Fitting an antibody to a DNA-binding protein from Bacilli

The site on this target, a DNA-binding protein from Bacilli, poses a mixed chemical problem. Its helical part sets tyrosine, leucine and isoleucine beside an arginine, while the flanking loops carry lysines, asparagines, a histidine and a serine. A binder has to cover the greasy surface without stranding polar groups away from water or a partner. Every structure and binding effect described here comes from computation, and none has been measured.

The target sequence: MSYIWNEILTAREASIKLGKNPKYIYLLWIRHSNVLLKDSVKMIGRELLITREGYEYLKILAKKGE

The starting antibody Fv: VH: QVQLQESGAGLVKPSETLSLTCGVAGGLFSRHLWSWIRQPPGKGLEWIGEINTSGRTNYNPSLKSRVTISVDTSKSQFSLKLSSVTAADTAVYYCARSALIGISPFTPDYWGQGTLVTVSS VL: DIQMTQSPSILSASVGDRVTITCRASQSIDDLLAWYQQKPGKAPTLVIYDASSLQSGVPSRFSGTESGTEFTLTISSLQPDDFATYYCQQSATAVLTFGQGTKLEIK

Folding the sequences together gives this model.
């Protein structure tokens, strides 16, 4: 069974999981970055969230850039 | 290797518009931010702004009312227009890439050689 | 805007000296600070990124450290090639700002 909570991460947690500064995804977002998957990042209240699909896309893209 | 080259008129009259183009070769154009930075002779560096390949921009608030940065992805080029120039806008203008993926994100890492633009009658 | 204040404005030193250049941010920027070297007539070149990480091709005599909002660039044994102007630059917001520069010149 897939839990829907596994489909959402905070931008901070996702950034840390990528081995980046905790604000990495937030900085990509405010600088209008094309490296974020369309519609995968959203501010809800005071929290910036990323979908698991968005996180996995960014993870793959970062490895190819290495 | 990514290579950047500034081009445009080196002399601009006061009150007119400064216009520069940066050509980008040797790398992926669509995955980075593209920046303009200037340096008045004998003075420090000033970030002007940046653009992504979808046309979204961020500008230095002190210049925002006079600055337009645009991008032409088919030519791998981006441009700067600075309106209503005065002698204070005389500077060397650099284009640069701000890396968003890889080891050193958020940092202008490749710079053009720079072009001097003089504002004079 | 985040202001970056460098000191000193001019630093006179001799080959072999250990030199330190300081940059202070007006608010927290985490480790999102770069150091650039610029020689006359040339574009700046990246020396340090993320406050302490050495850019590829930069000699190991260069190092960067941070403490709170204060950042330092250190050259452990100054070489003739190191006389230049140094700039810090923060990228913690969507508006990038540079320090005013430190000119490192021969004593």
């Amino acid at each position: 069974m897939s839990y829907i909570w596994n489909e959402i991460l905070t931008a901070r947690e996702a950034s840390i999981k990528l081995g980046k500064n905790p604000k990495y995804i937030y900085l990509l977002w405010i600088r209008h970055s094309n490296v974020l998957l369309k519609d995968s990042v959203k501010m809800i209240g005071r929290e910036l969230l990323i979908t698991r699909e968005g996180y996995e896309y960014l993870k793959i893209l970062a490895k190819k850039g290495e | 290797q990514v290579q950047l080259q500034e081009s445009g008129a080196g002399l601009v009259k006061p009150s007119e518009t400064l216009s520069l183009t940066c050509g980008v070769a040797g790398g992926l154009f669509s995955r980075h931010l593209w920046s303009w930075i200037r340096q008045p002779p004998g003075k420090g560096l000033e970030w002007i702004g940046e653009i992504n390949t979808s046309g979204r921009t961020n500008y230095n608030p002190s210049l925002k009312s006079r600055v337009t940065i645009s991008v032409d992805t088919s030519k791998s080029q981006f441009s700067l227009k600075l309106s209503s120039v005065t002698a204070a806008d005389t500077a060397v203008y650099y284009c640069a890439r701000s890396a968003l993926i890889g080891i050193s994100p958020f940092t202008p890492d490749y710079w053009g050689q720079g072009t001097l633009v003089t504002v004079s009658s | 805007d985040i202001q970056m204040t460098q000191s000193p404005s001019i630093l006179s030193a001799s080959v072999g000296d250990r030199v330190t250049i300081t940059c202070r941010a007006s608010q927290s920027i985490d480790d999102l600070l770069a150091w650039y070297q610029q020689k006359p007539g040339k574009a700046p070149t990246l020396v340090i990124y993320d406050a302490s990480s050495l850019q590829s091709g930069v000699p190991s005599r260069f190092s960067g450290t941070e403490s709170g909002t204060e950042f330092t660039l250190t050259i452990s044994s100054l070489q003739p090639d190191d006389f230049a102007t140094y700039y810090c630059q923060q990228s913690a917001t969507a508006v990038l700002t540079f320090g005013q520069g430190t000119k490192l010149e021969i004593k």

Numbering runs sequentially along each chain. Antibody residues carry HC or LC, for heavy or light chain, and residues without a prefix belong to the target. Each candidate is compared with the parent, the best design so far.

Binding after HC R31V + HC N58M + LC D31N is predicted to be weaker. In CDR-H1, HC Arg31 rests against Leu61, whereas valine only grazes Asn34 and Val35. Methionine in CDR-H2 gives up the hydrogen bond from HC Asn58 to His32, and the backbone of HC Phe106 loses its bond to target Arg31. LC Asn31 still bonds to Asn21, so the heavy-chain losses are the likelier cause, though none is isolated.

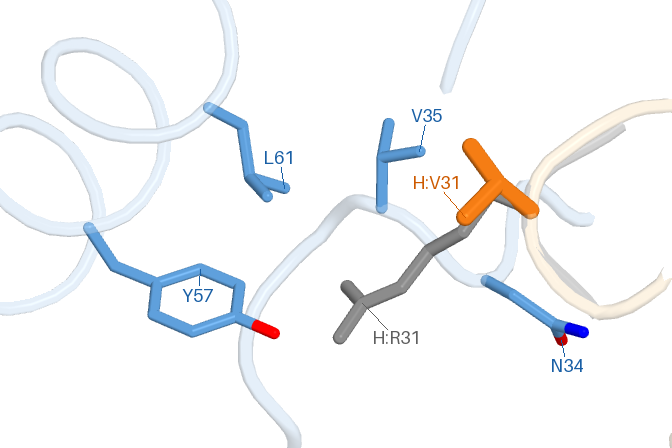
HC R31V is shown with the old side chain in gray, the new one in orange, and target Asn34, Val35, Tyr57 and Leu61 in blue. These views use one predicted model apiece and draw its polar contacts as dashes; the text follows the consensus of the predictions, so the two can differ.

The model says LC L32Y weakens the interface. LC Leu32, in CDR-L1, lies against Asn21 and Leu27. Tyrosine keeps both contacts, reaches Lys23, and hydrogen bonds to Asn21 and the Tyr24 backbone. These added contacts do not explain the loss, although fitting a larger, more polar ring here may carry a cost.

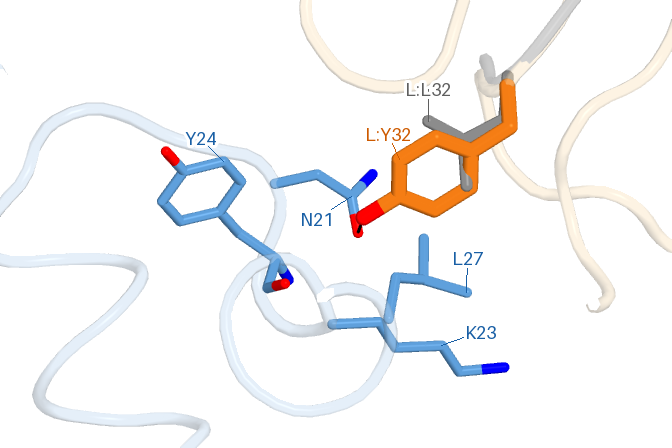
LC L32Y is shown with target Asn21, Lys23, Tyr24 and Leu27.

Variant LC L32A gives a predicted loss of affinity. The complex cannot be modelled reliably, so the new contacts are unknown. Alanine is plausibly too short to cover the surface that leucine occupies.

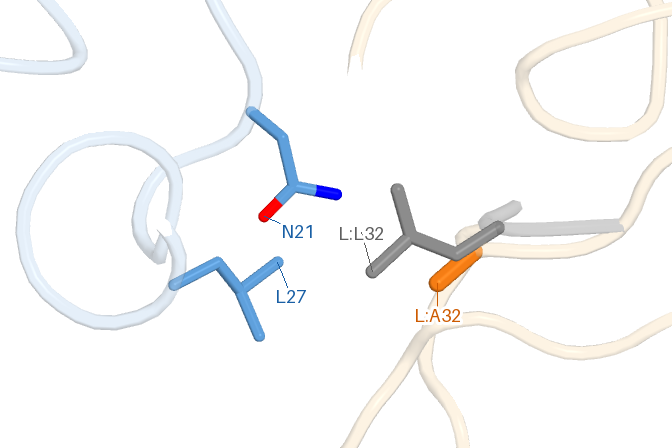
LC L32A is shown with target Asn21 and Leu27.

Once LC D31G is in the sequence, affinity is expected to be about unchanged. Glycine drops the hydrogen bond from LC Asp31 to Asn21, but neighboring LC Asp30 now bonds to Asn21 through its backbone and leans on Lys23. That may compensate for the missing side chain. The mutation is not kept.

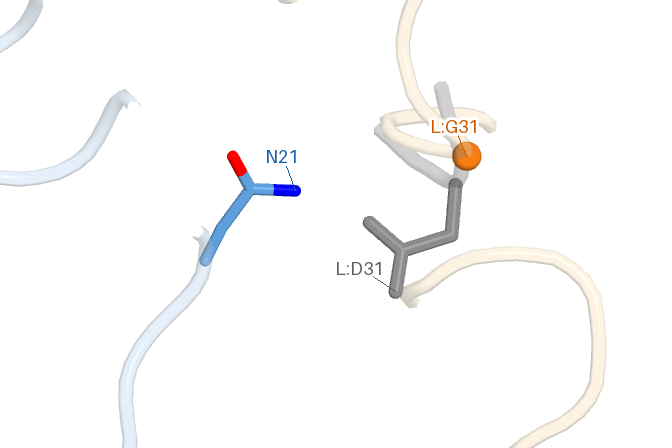
LC D31G is shown with target Asn21.

Binding after HC S30Y + LC T93W + LC A94Y is computed to be weaker. In CDR-L3, little LC Ala94 fits against Ile30, while tyrosine only brushes it, and the adjacent tryptophan stays as marginal as the threonine it replaces. HC Tyr30 gains a backbone hydrogen bond to Asn34, but HC Asn52 loses both its bond and its packing there. The added aromatic bulk appears to buy little useful contact.

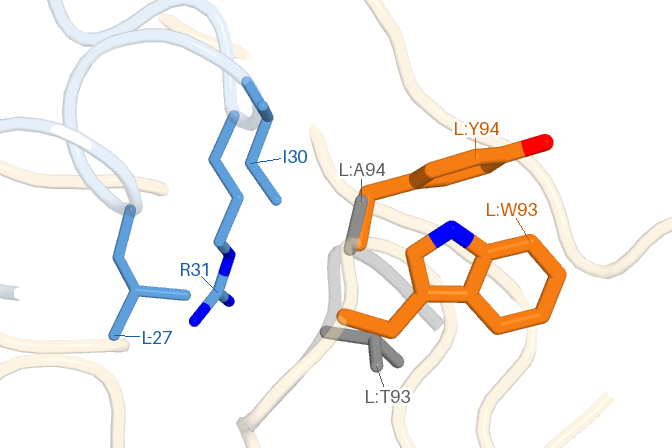
LC T93W + LC A94Y is shown with target Leu27, Ile30 and Arg31.

The model says LC L32I leaves the interface about as strong as before. Isoleucine keeps the packing against Asn21, though not against Leu27. Taken with tyrosine and alanine, this suggests that the position suits a medium-sized aliphatic side chain. The starting design remains the parent.

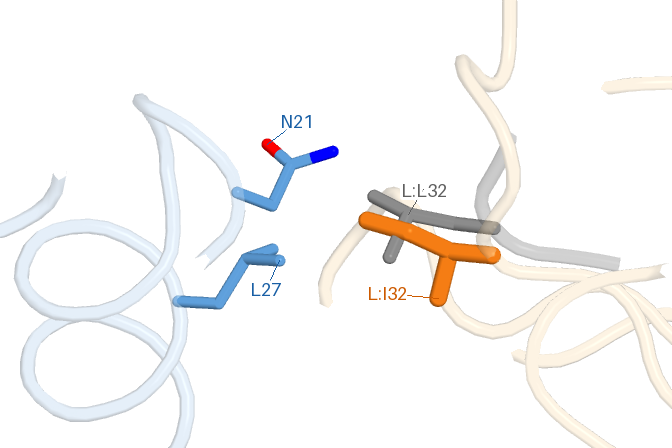
LC L32I is shown with target Asn21 and Leu27.

Variant HC P108I gives a predicted gain in affinity and becomes the parent. Neither residue at this CDR-H3 position makes steady contact with the target. Elsewhere, HC Ile101 leaves Leu61 and HC Phe106 loses its backbone bond to target Arg31, so the contacts do not account for the gain. Removing proline's backbone constraint may let the loop settle more comfortably.

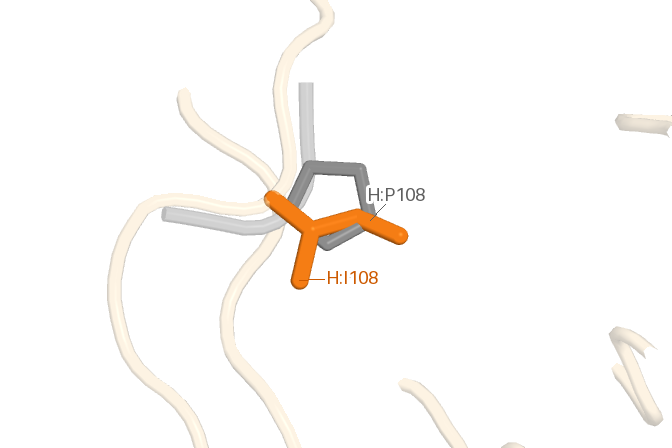
HC P108I is shown with no target residue near enough to draw.

Once HC F106Y is in the sequence, predicted affinity is much lower. In the parent's CDR-H3, HC Phe106 nestles against Tyr24, Leu27 and Leu28. Tyrosine instead lies against Leu27 and target Arg31, and hydrogen bonds to the Tyr24 backbone. Other bonds appear, but HC Leu100 comes away from Leu28 and Ser33, and HC Gly102 loses its backbone bond to Lys20. In this pose, accommodating the hydroxyl seems to cost more than it returns.

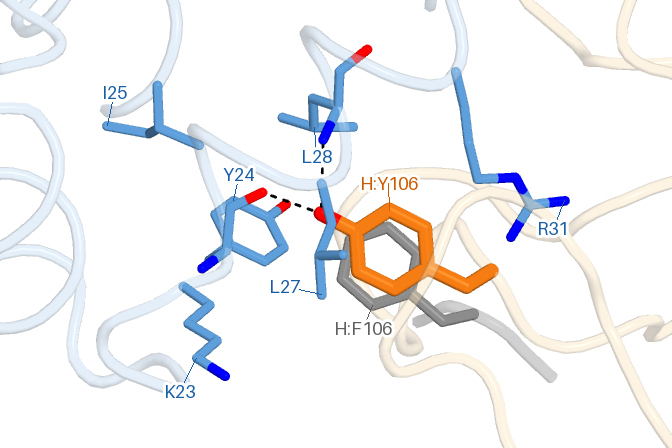
HC F106Y is shown with target Tyr24, Leu27, Leu28 and Arg31.

Binding after HC S54D + LC S91M + LC L96K is predicted to be much weaker, and no dependable structure emerges. In the parent, both serines only skim the target, while LC Leu96 in CDR-L3 presses against target Arg31. Lysine there would bring like charges together, a plausible penalty that cannot be separated from the other mutations.

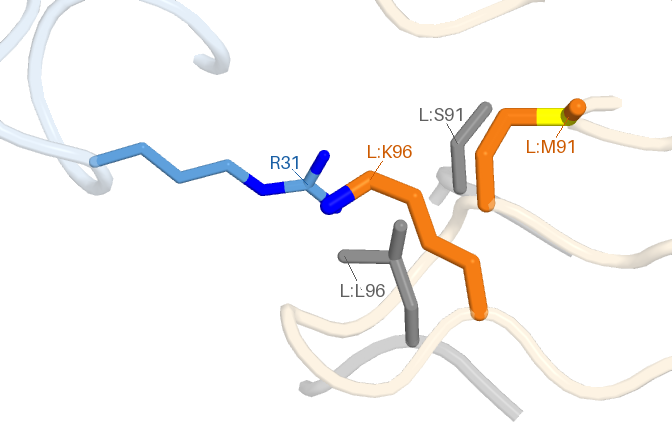
LC L96K + LC S91M is shown with target Arg31.

The model says HC F106W weakens the interface. Tryptophan holds Tyr24 and Leu27 and restores the backbone bond to target Arg31, but misses Leu28. HC Leu100 also shifts from Leu28 and Ser33 to Val35 and loses its backbone bond to Tyr24. The larger ring may fit this hydrophobic patch less well than phenylalanine.

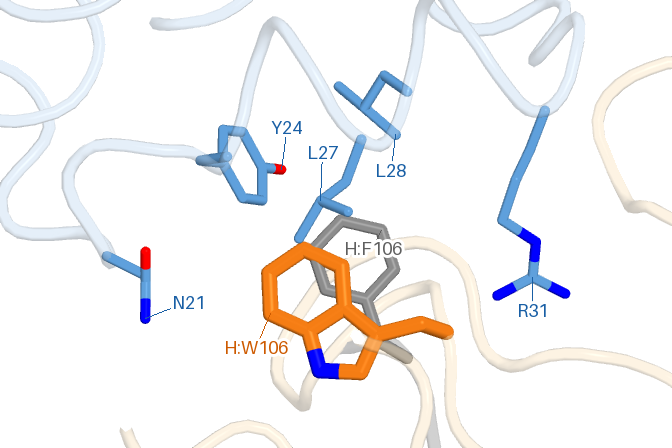
HC F106W is shown with target Tyr24, Leu27, Leu28 and Arg31.

Variant HC R56L + HC F106V + LC A94M gives a large predicted loss of affinity. Valine merely grazes Leu27 and target Arg31, giving up the ring's broad contact with the helix. Leucine in CDR-H2 still touches His32 but cannot make the hydrogen bond of HC Arg56, and methionine loses the close fit of LC Ala94 against Ile30. Each mutation removes something, so all may contribute.

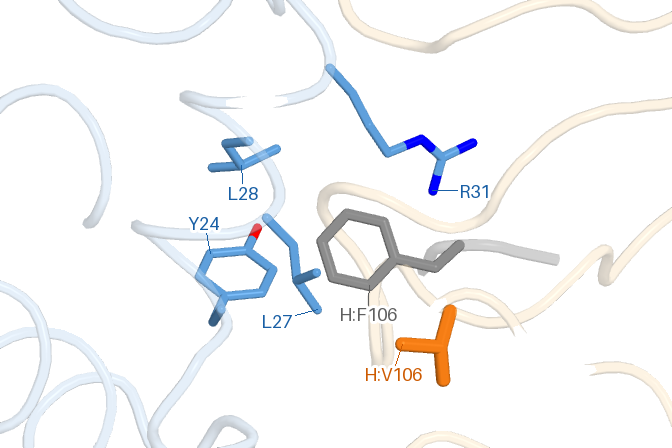
HC F106V is shown with target Tyr24, Leu27, Leu28 and Arg31.

Once HC R31A is in the sequence, modelled affinity is essentially unchanged. In this parent, HC Arg31 makes only glancing contact with Val35 and Leu61, and alanine still brushes Val35. The long, charged side chain seems dispensable, but without a gain the parent stays as it is.

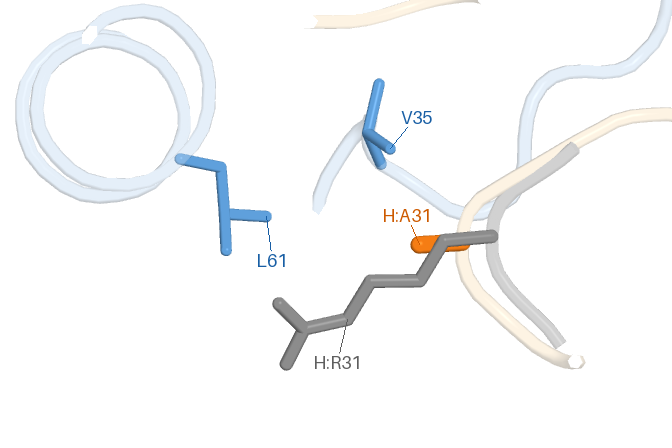
HC R31A is shown with target Val35 and Leu61.

Binding after HC L33V + HC T53A + HC L100V is computed to be much weaker. HC Leu33 lies against target Arg31, which valine no longer holds. Alanine lacks the hydroxyl that HC Thr53 offers Asn34, and HC Asn52 lets go of Asn34 too. HC Val100 keeps the backbone bond to Tyr24 but trades Leu28 and Ser33 for Val35. Shortening these side chains together probably loosens the fit across the heavy-chain loops.

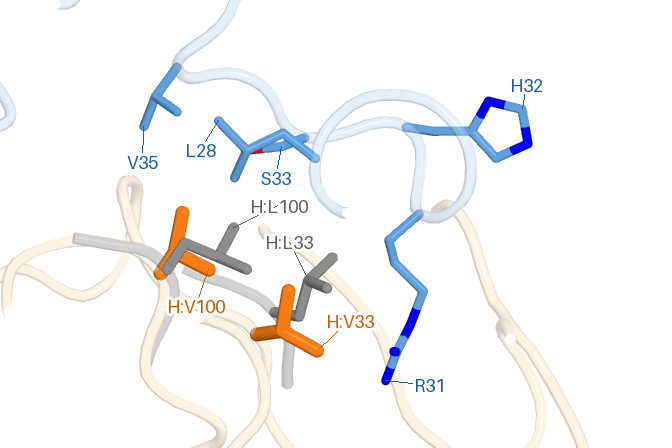
HC L100V + HC L33V is shown with target Leu28, Arg31, Ser33 and Val35.

The model says HC R31A + HC F106Y + LC T93S greatly weakens the interface. The alanine and serine are peripheral, like the residues they replace. HC Tyr106 again bonds to the Tyr24 backbone and loses Leu28. Because that mutation alone causes a large predicted loss in this parent, it is the likeliest cause.

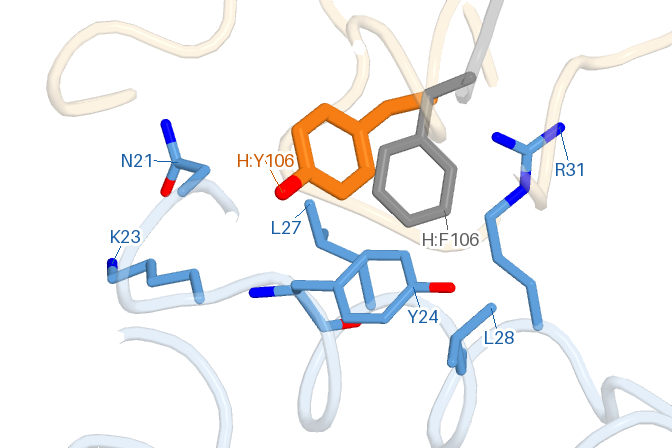
HC F106Y is shown with target Asn21, Tyr24, Leu27, Leu28 and Arg31.

Variant HC L33Y + HC S98K + HC F106W gives a large predicted loss of affinity, with a binding geometry too uncertain to interpret. In the parent, HC Leu33 and HC Ser98 both lie near target Arg31. Extra bulk and positive charge there could cause crowding and repulsion, on top of a tryptophan that already fares worse alone.

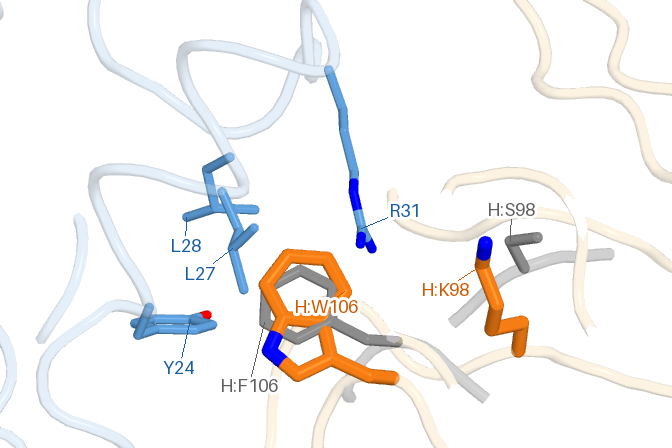
HC F106W + HC S98K is shown with target Tyr24, Leu27, Leu28 and Arg31.

Once LC T93S is in the sequence, affinity is expected to stay about level. Serine, like threonine, only skims Leu27, Ile30 and target Arg31, so the missing methyl group seems to matter little. The mutation is not carried forward.

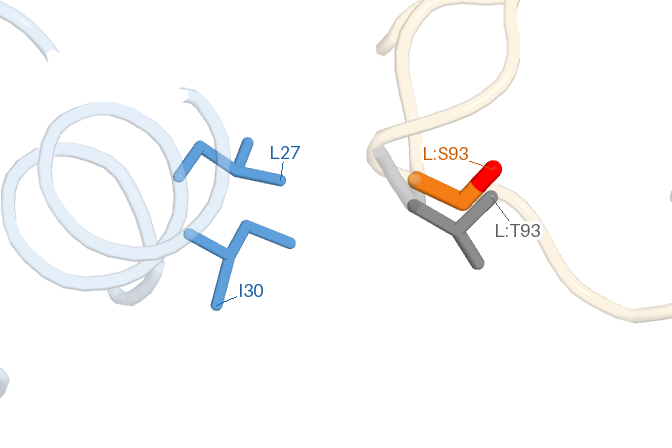
LC T93S is shown with target Leu27 and Ile30.

Binding after HC F29D + HC H32D + HC F106Y is predicted to be stronger, and this candidate becomes the parent. The tyrosine now sits differently: it lies against Leu28, target Arg31 and Ser33, and hydrogen bonds to Ser33. HC Leu100 gives up Tyr24, Leu28 and Ser33 for Val35, and HC Asn58 gains a bond to the Ile30 backbone. Neither mutated CDR-H1 position touches the target steadily, before or after. The aspartates may reshape the loops or complement the site's positive charge, but the gain can be assigned only to the combination.

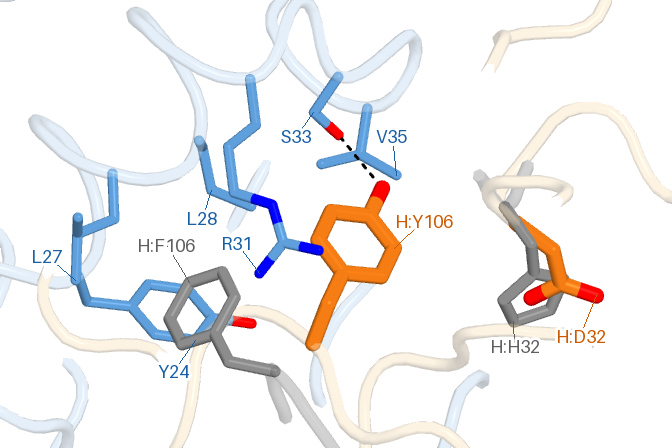
HC F106Y + HC H32D is shown with target Tyr24, Leu27, Leu28, Arg31, Ser33 and Val35.

The best design overall carries HC F29D + HC H32D + HC F106Y + HC P108I. It is predicted to bind far better than the starting antibody, and its interface is modelled with confidence.

Its sequence: VH: QVQLQESGAGLVKPSETLSLTCGVAGGLDSRDLWSWIRQPPGKGLEWIGEINTSGRTNYNPSLKSRVTISVDTSKSQFSLKLSSVTAADTAVYYCARSALIGISPYTIDYWGQGTLVTVSS VL: DIQMTQSPSILSASVGDRVTITCRASQSIDDLLAWYQQKPGKAPTLVIYDASSLQSGVPSRFSGTESGTEFTLTISSLQPDDFATYYCQQSATAVLTFGQGTKLEIK

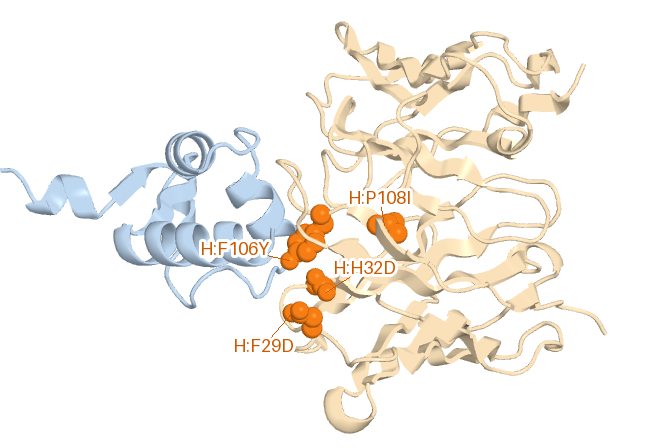
The whole final complex is shown with the target in pale blue, the antibody in pale orange, and side chains that differ from the start as orange spheres.

For this target, the predictions favor a hydrophobic center with polar partners around it. CDR-H3 covers the helix, with HC Pro105 against Tyr24, Leu27 and Leu28 and a six-membered aromatic ring at HC 106 that reaches Leu28. Phenylalanine serves there, while tyrosine is favored only alongside the CDR-H1 aspartates, where it bonds to Ser33. Target Arg31 takes a salt bridge from HC Glu50, flanked by HC Leu33 and LC Leu96. CDR-H2 supplies hydrogen bonds, from HC Asn52, HC Thr53 and HC Ser54 to Asn34 and from HC Arg56 to His32. A medium aliphatic residue suits LC 32, a small one appears to suit LC 94, and isoleucine is preferred to proline at HC 108 despite making no steady contact.

The predictions tolerate alanine at HC 31, glycine at LC 31 and serine at LC 93. They disfavor tryptophan at HC 106 and tyrosine or alanine at LC 32, along with combinations that shorten the central hydrophobic side chains, strip hydrogen bonds from CDR-H2, or place lysine beside target Arg31.